Interviewer: The target is a methyl-accepting chemotaxis protein from Rhodococcus: MRGGVEGDFGRAAQQIGSAAVSAQLSLQVFADGRNTTAATDTALSDMLEEVDQAVSATADREVDTPDQGTLRAEVLQAANTVTGQIIRGRDIVAGVGEQTELTAVAAELGRTGTELLDLGDRLEAAG

The starting antibody Fv, numbered sequentially along each chain, heavy (HC) and light (LC), is: VH: QVQLVQSGAEVKKPGASVKVSCKAFGYTFTKYFMHWVRQAPGQGLEWVGWIFIKDGIANYAQKFQGRVTMTRDTSISTAYMELSRLRSDDTAVYYCARSTPLIFNMDIWGQGTMVTVSS VL: DIQMTQSPSSVSASVGDRVTIACRASESISNNLNWYQQRPGKAPQLLIYAASTLQSGVPSRFSGSGSGTDFTLTINSLQPEDFATYYCQQGYSSPYTFGGGTKLEIK

Co-folded model of the target and the binder:
């Protein structure tokens, strides 16, 4: 599981995707009444930090080809989407917004997360 | 402080090309996307494209594909947009605006460059 | 392309009023919606990003809400300096389209 640029972007995509799926689970557990607001907020904030780390690594990575730059832009755009979804979930958990939206936010995180994990697997296989 | 300063107004004839510059001050130029957005007189805002400054990789709205080229010169912290085969409906104010890689919100805008296309 | 529809296209209101501006996306954009203020003859300025997060330095009388396809900008207790045109913009997918704008006139 070593590689150049594509491998690094694959690992970043997996980190972001894992954070999204973990955030999905945290929101589901909260919606089921099985965790506190404080614990859920902490978990979501930790996932945002994971995404931010992957973004920094991706943005700073030197690339050798235009196709690699395109992959970088795709990963960064997906990270933007996940960041917004996690922030929305954290707001709802904190009582800002509609509680009825939690299931939809969790579902979006799951879809985005799965897509990123699949992208990461493809990038590491190619590299 | 943090600002974007654009080149001056241009008057062009149909069929010509125009190249607008956008010089960045007060921040790490290579860490941001630069967007280009235009506004025809009395009209709304229209997104033209972005360039990621570090790579020089650009993405254009389909409407402009084939006519627009976005570039940069990192040694002078300057982004460029060139629009070719100009026509009268390209008359607009052209803005540069930066965004971070994490959020595609345009937090700092240039002052705008008026491009007038008339025969 | 994702179409962004703003309403109303213009509104007149008095100082101290509450104004609500709507923005609708043609497909879900999650919360990737930004609001901009453009004063006459000036470049746009970012007010709100991620649907509801105020940009640094923006007065608290501005607020945003919504997710998915339906979004709202609310201005509480209008001030004379709020005379401007307001644009929503989706940051979800290329091309990053803007709404048609809402011109706010202060009576």
């Amino acid at each position: 599981m070593r590689g150049g640029v594509e491998g690094d972007f694959g690992r970043a995509a997996q980190q972001i995707g894992s954070a999204a799926v973990s955030a999905q689970l945290s929101l589901q557990v909260f919606a089921d009444g099985r965790n506190t607001t404080a614990a859920t907020d902490t978990a979501l904030s930790d996932m945002l930090e994971e995404v931010d780390q992957a973004v920094s690594a991706t943005a700073d990575r030197e690339v050798d080809t235009p196709d690699q730059g395109t992959l970088r832009a795709e990963v960064l755009q997906a990270a933007n989407t996940v960041t917004g979804q996690i922030i929305r979930g954290r707001d709802i958990v904190a009582g800002v917004g509609e509680q009825t939206e939690l299931t939809a936010v969790a579902a979006e995180l799951g879809r985005t997360g799965t897509e990123l994990l699949d992208l990461g697997d493809r990038l590491e296989a190619a590299g | 402080q943090v600002q974007l300063v654009q080149s001056g107004a241009e008057v062009k004839k149909p069929g010509a090309s125009v190249k607008v510059s956008c010089k960045a001050f007060g921040y790490t130029f290579t860490k941001y996307f630069m967007h280009w957005v235009r506004q025809a007189p009395g009209q709304g805002l229209e997104w033209v494209g972005w360039i990621f400054i570090k790579d020089g990789i650009a993405n254009y709205a389909q409407k402009f594909q084939g006519r627009v080229t976005m570039t940069r010169d990192t040694s002078i912290s300057t982004a460029y947009m060139e629009l070719s085969r100009l026509r009268s409906d390209d008359t607009a104010v052209y803005y540069c605006a930066r965004s971070t890689p994490l959020i595609f919100n345009m937090d700092i805008w240039g002052q705008g460059t008026m491009v007038t296309v008339s025969s | 392309d994702i179409q962004m529809t703003q309403s109303p296209s213009s509104v007149s209101a008095s100082v101290g009023d509450r104004v609500t501006i709507a923005c609708r996306a043609s497909e879900s954009i999650s919360n990737n919606l930004n609001w901009y203020q453009q004063r006459p003859g000036k470049a746009p300025q970012l007010l709100i990003y991620a649907a509801s997060t105020l940009q640094s330095g923006v007065p608290s009388r501005f607020s945003g809400s919504g997710s998915g396809t339906d979004f709202t900008l609310t201005i509480n207790s209008l001030q004379p300096e709020d005379f401007a045109t307001y644009y929503c913009q989706q940051g979800y997918s290329s091309p990053y389209t803007f709404g048609g704008g809402t011109k706010l006139e202060i009576k």

Designer: Every structure and binding effect discussed here is computed, not measured.

Interviewer: What does LC N32L, in CDR-L1, do?

Designer: It is predicted to weaken binding. Neither version settles reliably on the target, so contacts cannot explain why. The starting sequence remains the working design.

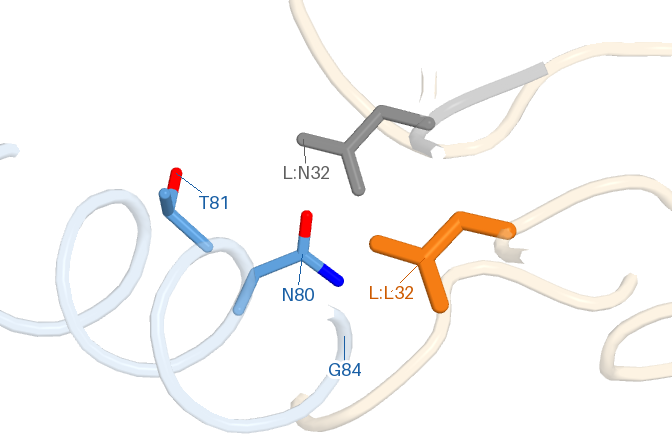
LC N32L is shown with the old side chain gray, the new one orange, and target N80, T81 and G84 blue. Here and below, any dashes link polar atoms that lie close in one sampled model; only those that persist from model to model count as bonds in the text.

Interviewer: And LC G91D, in CDR-L3?

Designer: Computed binding goes up sharply, making this the working design. The antibody now has a well-defined placement, with the aspartate's backbone hydrogen-bonding to target N80. Replacing flexible glycine may steady the loop, though the side chain's identity could also matter.

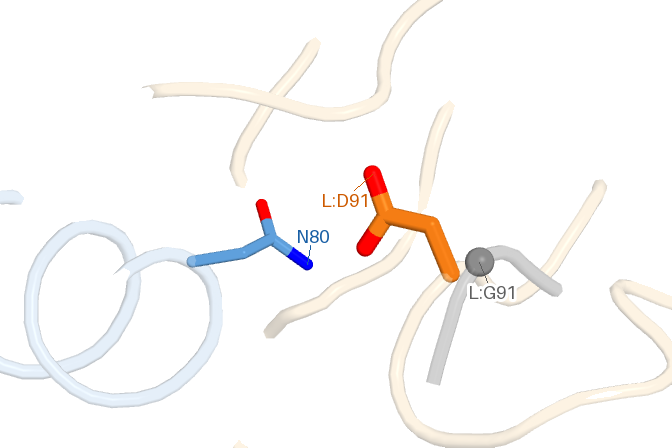
LC G91D is shown with target N80.

Interviewer: How about HC L102V, in CDR-H3?

Designer: It comes out far behind. Leucine rests against target V55 and T83, whereas valine leaves the whole placement uncertain. Both are hydrophobic, but the shorter valine may not span those helical positions.

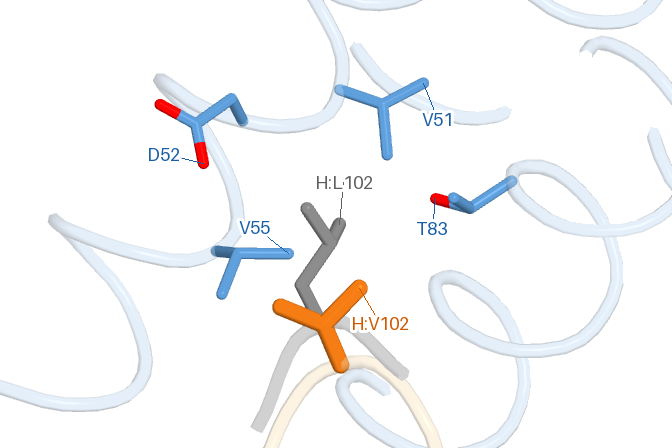
HC L102V is shown with target V51, D52, V55 and T83.

Interviewer: And HC L102N?

Designer: The predicted effect is negative, though less severe. Asparagine keeps the contact with target V55 but loses T83. It branches where leucine does, so it may preserve some of the shape while lacking the nonpolar surface. Leucine stays.

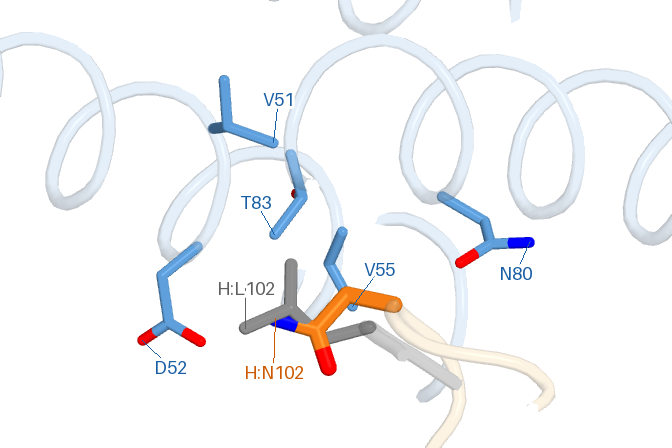
HC L102N is shown with target V55, N80 and T83.

Interviewer: What about LC S52Y in CDR-L2 with LC S94P in CDR-L3?

Designer: The pair comes out ahead and joins the working design. Serine 52 only grazes target R88 and D91, while tyrosine lies against R88. LC 94 makes no lasting contact either way, though proline may stiffen its loop. Elsewhere, HC K54 loses a salt bridge to target E62, and HC I57 shifts from target G69 to V63. Neither mutation can be credited alone.

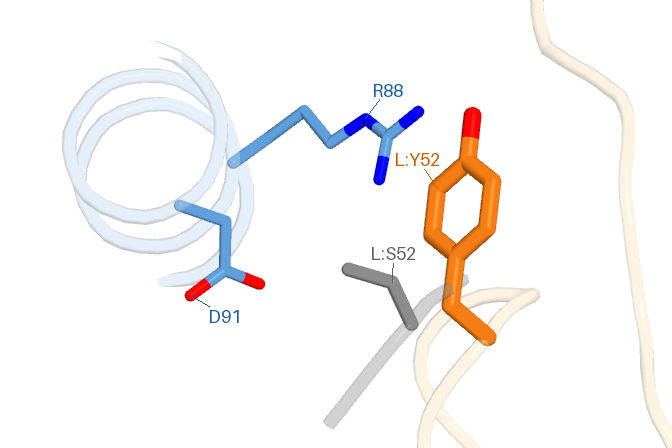
LC S52Y is shown with target R88 and D91.

Interviewer: How does LC N31S, in CDR-L1, fare?

Designer: Computed binding goes down, so asparagine stays. Faint contacts with target G84 and Q85 become faint ones with G84 and R88. Packing elsewhere is gained at target N80 and T81 and lost at V63, leaving no clear explanation.

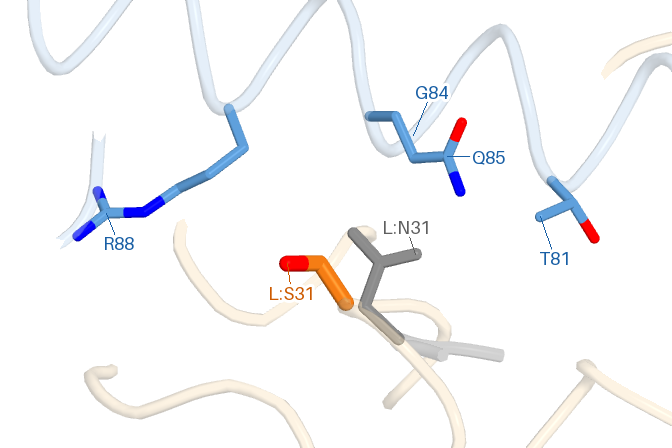
LC N31S is shown with target G84, Q85 and R88.

Interviewer: And the trial pairing HC I57Y in CDR-H2 with HC P101G in CDR-H3?

Designer: It comes out behind. Tyrosine keeps isoleucine's contact with target V63 and adds T65 and P66, but glycine gives up proline's packing against target A59 and L76. A looser CDR-H3 might outweigh the added contacts. Neither is kept.

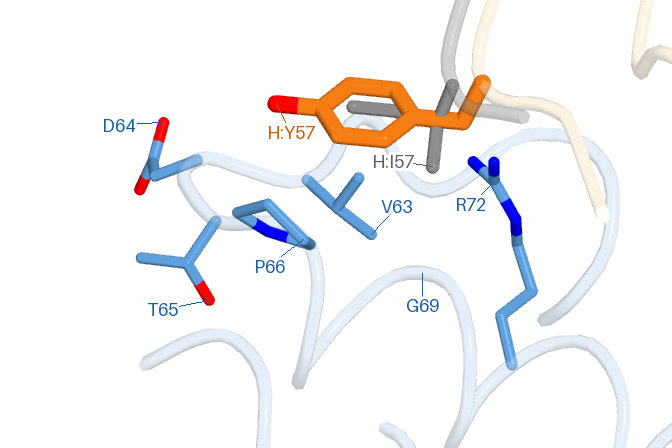
HC I57Y is shown with target V63, T65 and P66.

Interviewer: What if HC I57Y comes with LC D91Y?

Designer: The predicted effect is strongly negative. HC Y57 trades target V63 for P66, G69 and T70, hydrogen-bonding to the last. LC D91's backbone bond, by now to target Q77, gives way to tyrosine packing against N80, and other packing at target L76 and Q77 disappears. The bulky LC ring may disturb this patch, but the mutations aren't separated.

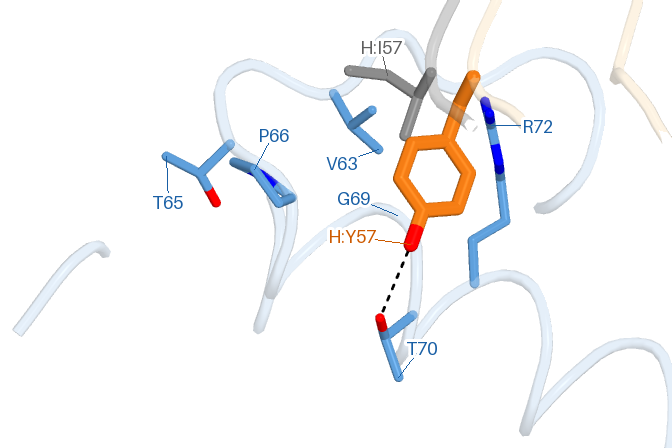
HC I57Y is shown with target P66, G69 and T70.

Interviewer: What comes of HC D55F and N59L in CDR-H2, plus LC Y52W and, in CDR-L3, LC Y96S?

Designer: Computed binding drops steeply, and no dependable arrangement remains. In the working design, HC D55 forms a salt bridge with target R72, HC N59 hydrogen-bonds to target T70, and LC Y96 to target Q77. The replacements remove those polar groups and enlarge the ring beside target R88, so any could contribute.

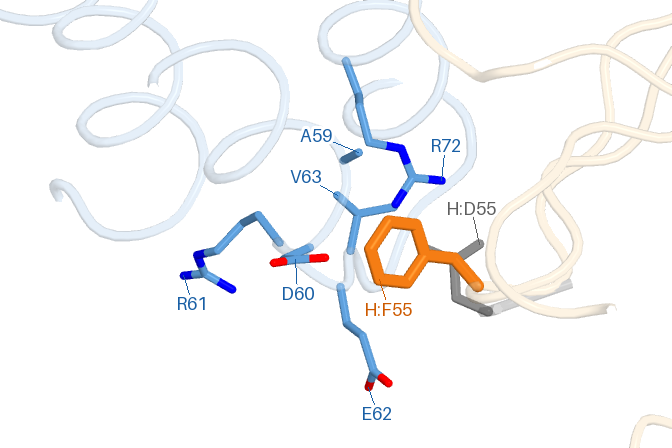
HC D55F is overlaid on the earlier design's pose, with target E62, V63 and R72.

Interviewer: And HC D55Q alone?

Designer: It is predicted to weaken binding greatly, leaving the placement unresolved. Aspartate both pairs with target R72 and hydrogen-bonds to the backbone of target V63. Glutamine is polar but longer and neutral, which suggests this spot needs a short, negatively charged side chain.

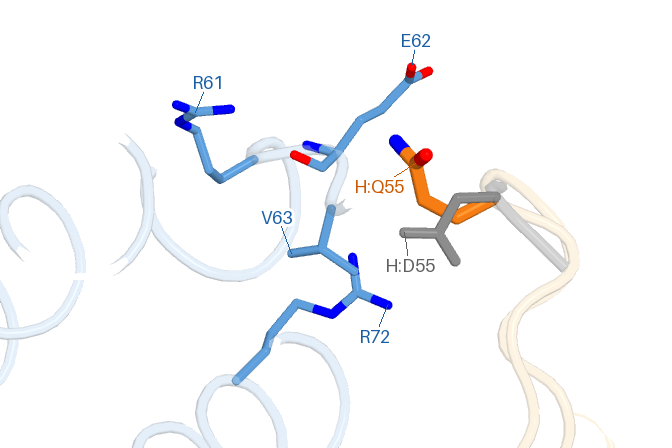
HC D55Q is overlaid on the earlier design's pose, with target V63 and R72.

Interviewer: What about HC I103T with HC F104T, in CDR-H3?

Designer: They come out far behind. HC 103 loses its slight touch on target N80. HC F104 nestles against target L76 and Q77, whereas threonine only skims N80, and LC D91 loses its backbone bond to target Q77. Small polar residues probably cannot cover this helix face.

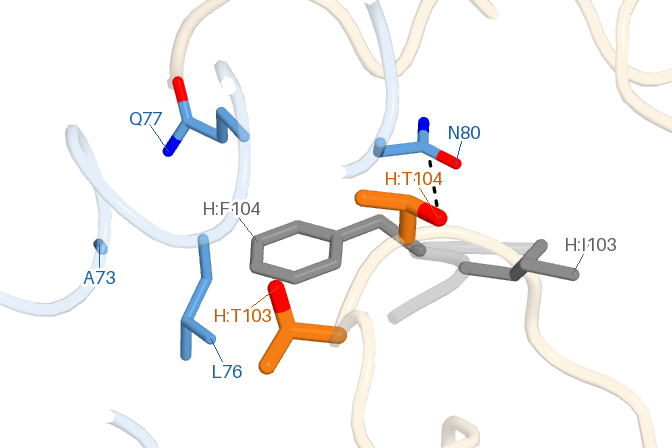
HC F104T and I103T are shown with target L76, Q77 and N80.

Interviewer: How does HC F52I, in CDR-H2, turn out?

Designer: The predicted effect is positive, and it enters the working design. Phenylalanine contacts target A59 and R72, and isoleucine keeps only R72. However, HC F33 now meets target A59 and HC K31 forms a salt bridge with target D60, although HC P101 leaves target L76. The smaller side chain may let neighbouring loops settle.

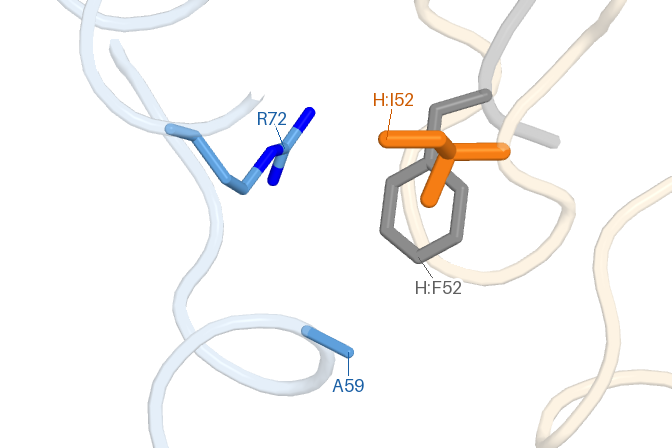
HC F52I is shown with target A59 and R72.

Interviewer: And HC K54Q, D55N and I57M, with LC D91S?

Designer: Computed binding falls a long way, with no trustworthy placement. HC K54 is only marginally in contact and HC I57 leans on target V63, but HC D55 supplies the charge facing target R72, and LC D91 now bonds to target N80 through both side chain and backbone. Losing the aspartates is a plausible cause, though not an isolated one.

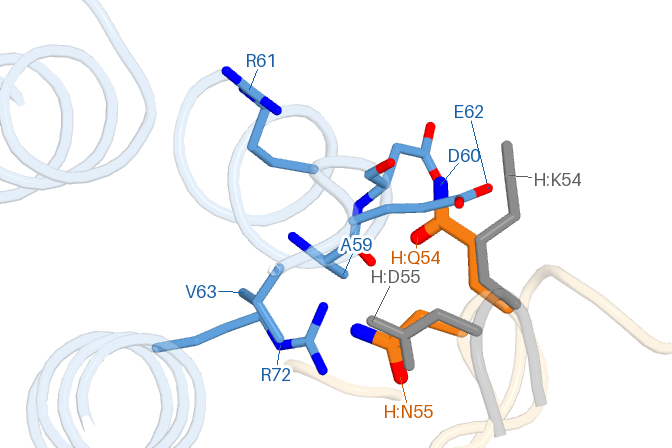
HC D55N and K54Q are overlaid on the earlier design's pose, with target E62, V63 and R72.

Interviewer: What about HC F33Y in CDR-H1, with HC K54R, HC L102E and LC D91Q?

Designer: This set also comes out far behind, and the complex is too uncertain to read. Glutamate brings negative charge to where leucine meets target V55, T83 and the acidic D52, which could repel it. Glutamine may disrupt the bonds to target N80, and tyrosine adds a hydroxyl near nonpolar target A59 and L76. No single culprit emerges.

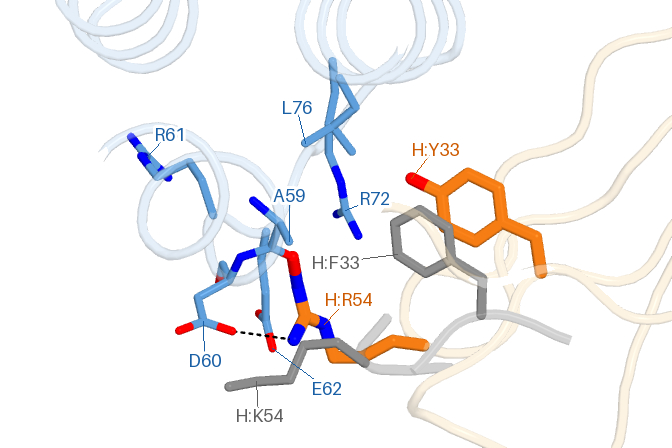
HC K54R and F33Y are shown with target A59, D60, E62 and L76.

Interviewer: And HC F33L with LC N31S, Y52S and T53S?

Designer: Together they are predicted to strengthen binding, and all are kept. HC L33 lets go of target A59 and L76. LC 31 swaps a bond to target G84's backbone for packing against R88. In CDR-L2, LC S52 still lies against target R88 and adds hydrogen bonds to it and target D91, while LC 53 goes from brushing target I87 to bonding target D91 through its own backbone. HC L102 also reaches target V51.

Smaller side chains may permit a closer fit, despite lost bonds to target V63 and T81. Since LC N31S alone comes out behind, context seems to matter.

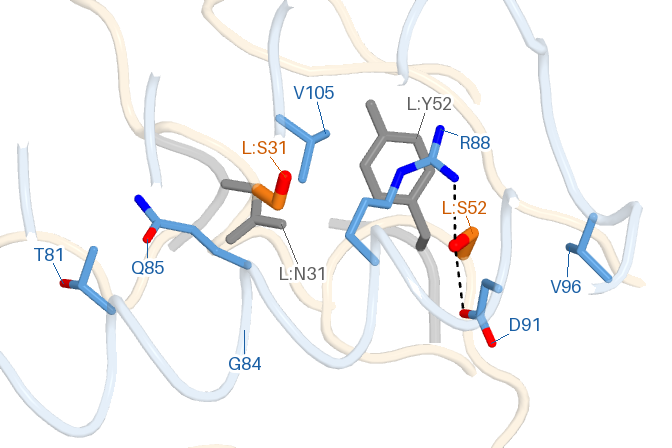
LC N31S and Y52S are shown with target G84, R88 and D91.

Interviewer: Which design ranks highest overall?

Designer: That one, far ahead of the start in the prediction. It carries HC F33L and F52I, and LC N31S, T53S, G91D and S94P: VH: QVQLVQSGAEVKKPGASVKVSCKAFGYTFTKYLMHWVRQAPGQGLEWVGWIIIKDGIANYAQKFQGRVTMTRDTSISTAYMELSRLRSDDTAVYYCARSTPLIFNMDIWGQGTMVTVSS VL: DIQMTQSPSSVSASVGDRVTIACRASESISSNLNWYQQRPGKAPQLLIYAASSLQSGVPSRFSGSGSGTDFTLTINSLQPEDFATYYCQQDYSPPYTFGGGTKLEIK

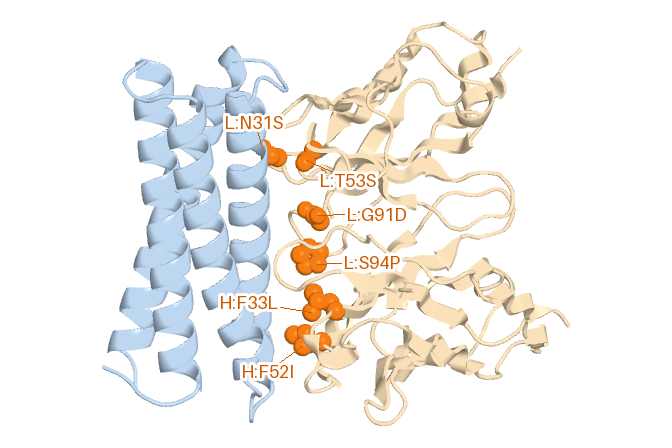
The final complex is shown with the target pale blue, the binder pale orange, and side chains differing from the start as orange spheres.

Interviewer: What does this target want from a binder?

Designer: The predictions favor aspartate at HC 55 for target R72, aspartate at LC 91 for target Q77 and N80, and leucine at HC 102 across target V51, V55 and T83. They also prefer isoleucine to phenylalanine at HC 52. Single mutations support each of these.

Combined mutations point, less certainly, to proline at HC 101, aromatic rings at HC 104 and LC 96 around target Q77, and small polar residues at LC 31, 52 and 53 facing target R88 and D91. The predictions discourage neutralizing either aspartate, shortening HC L102 or making it polar, and stripping CDR-H3 of its hydrophobic side chains.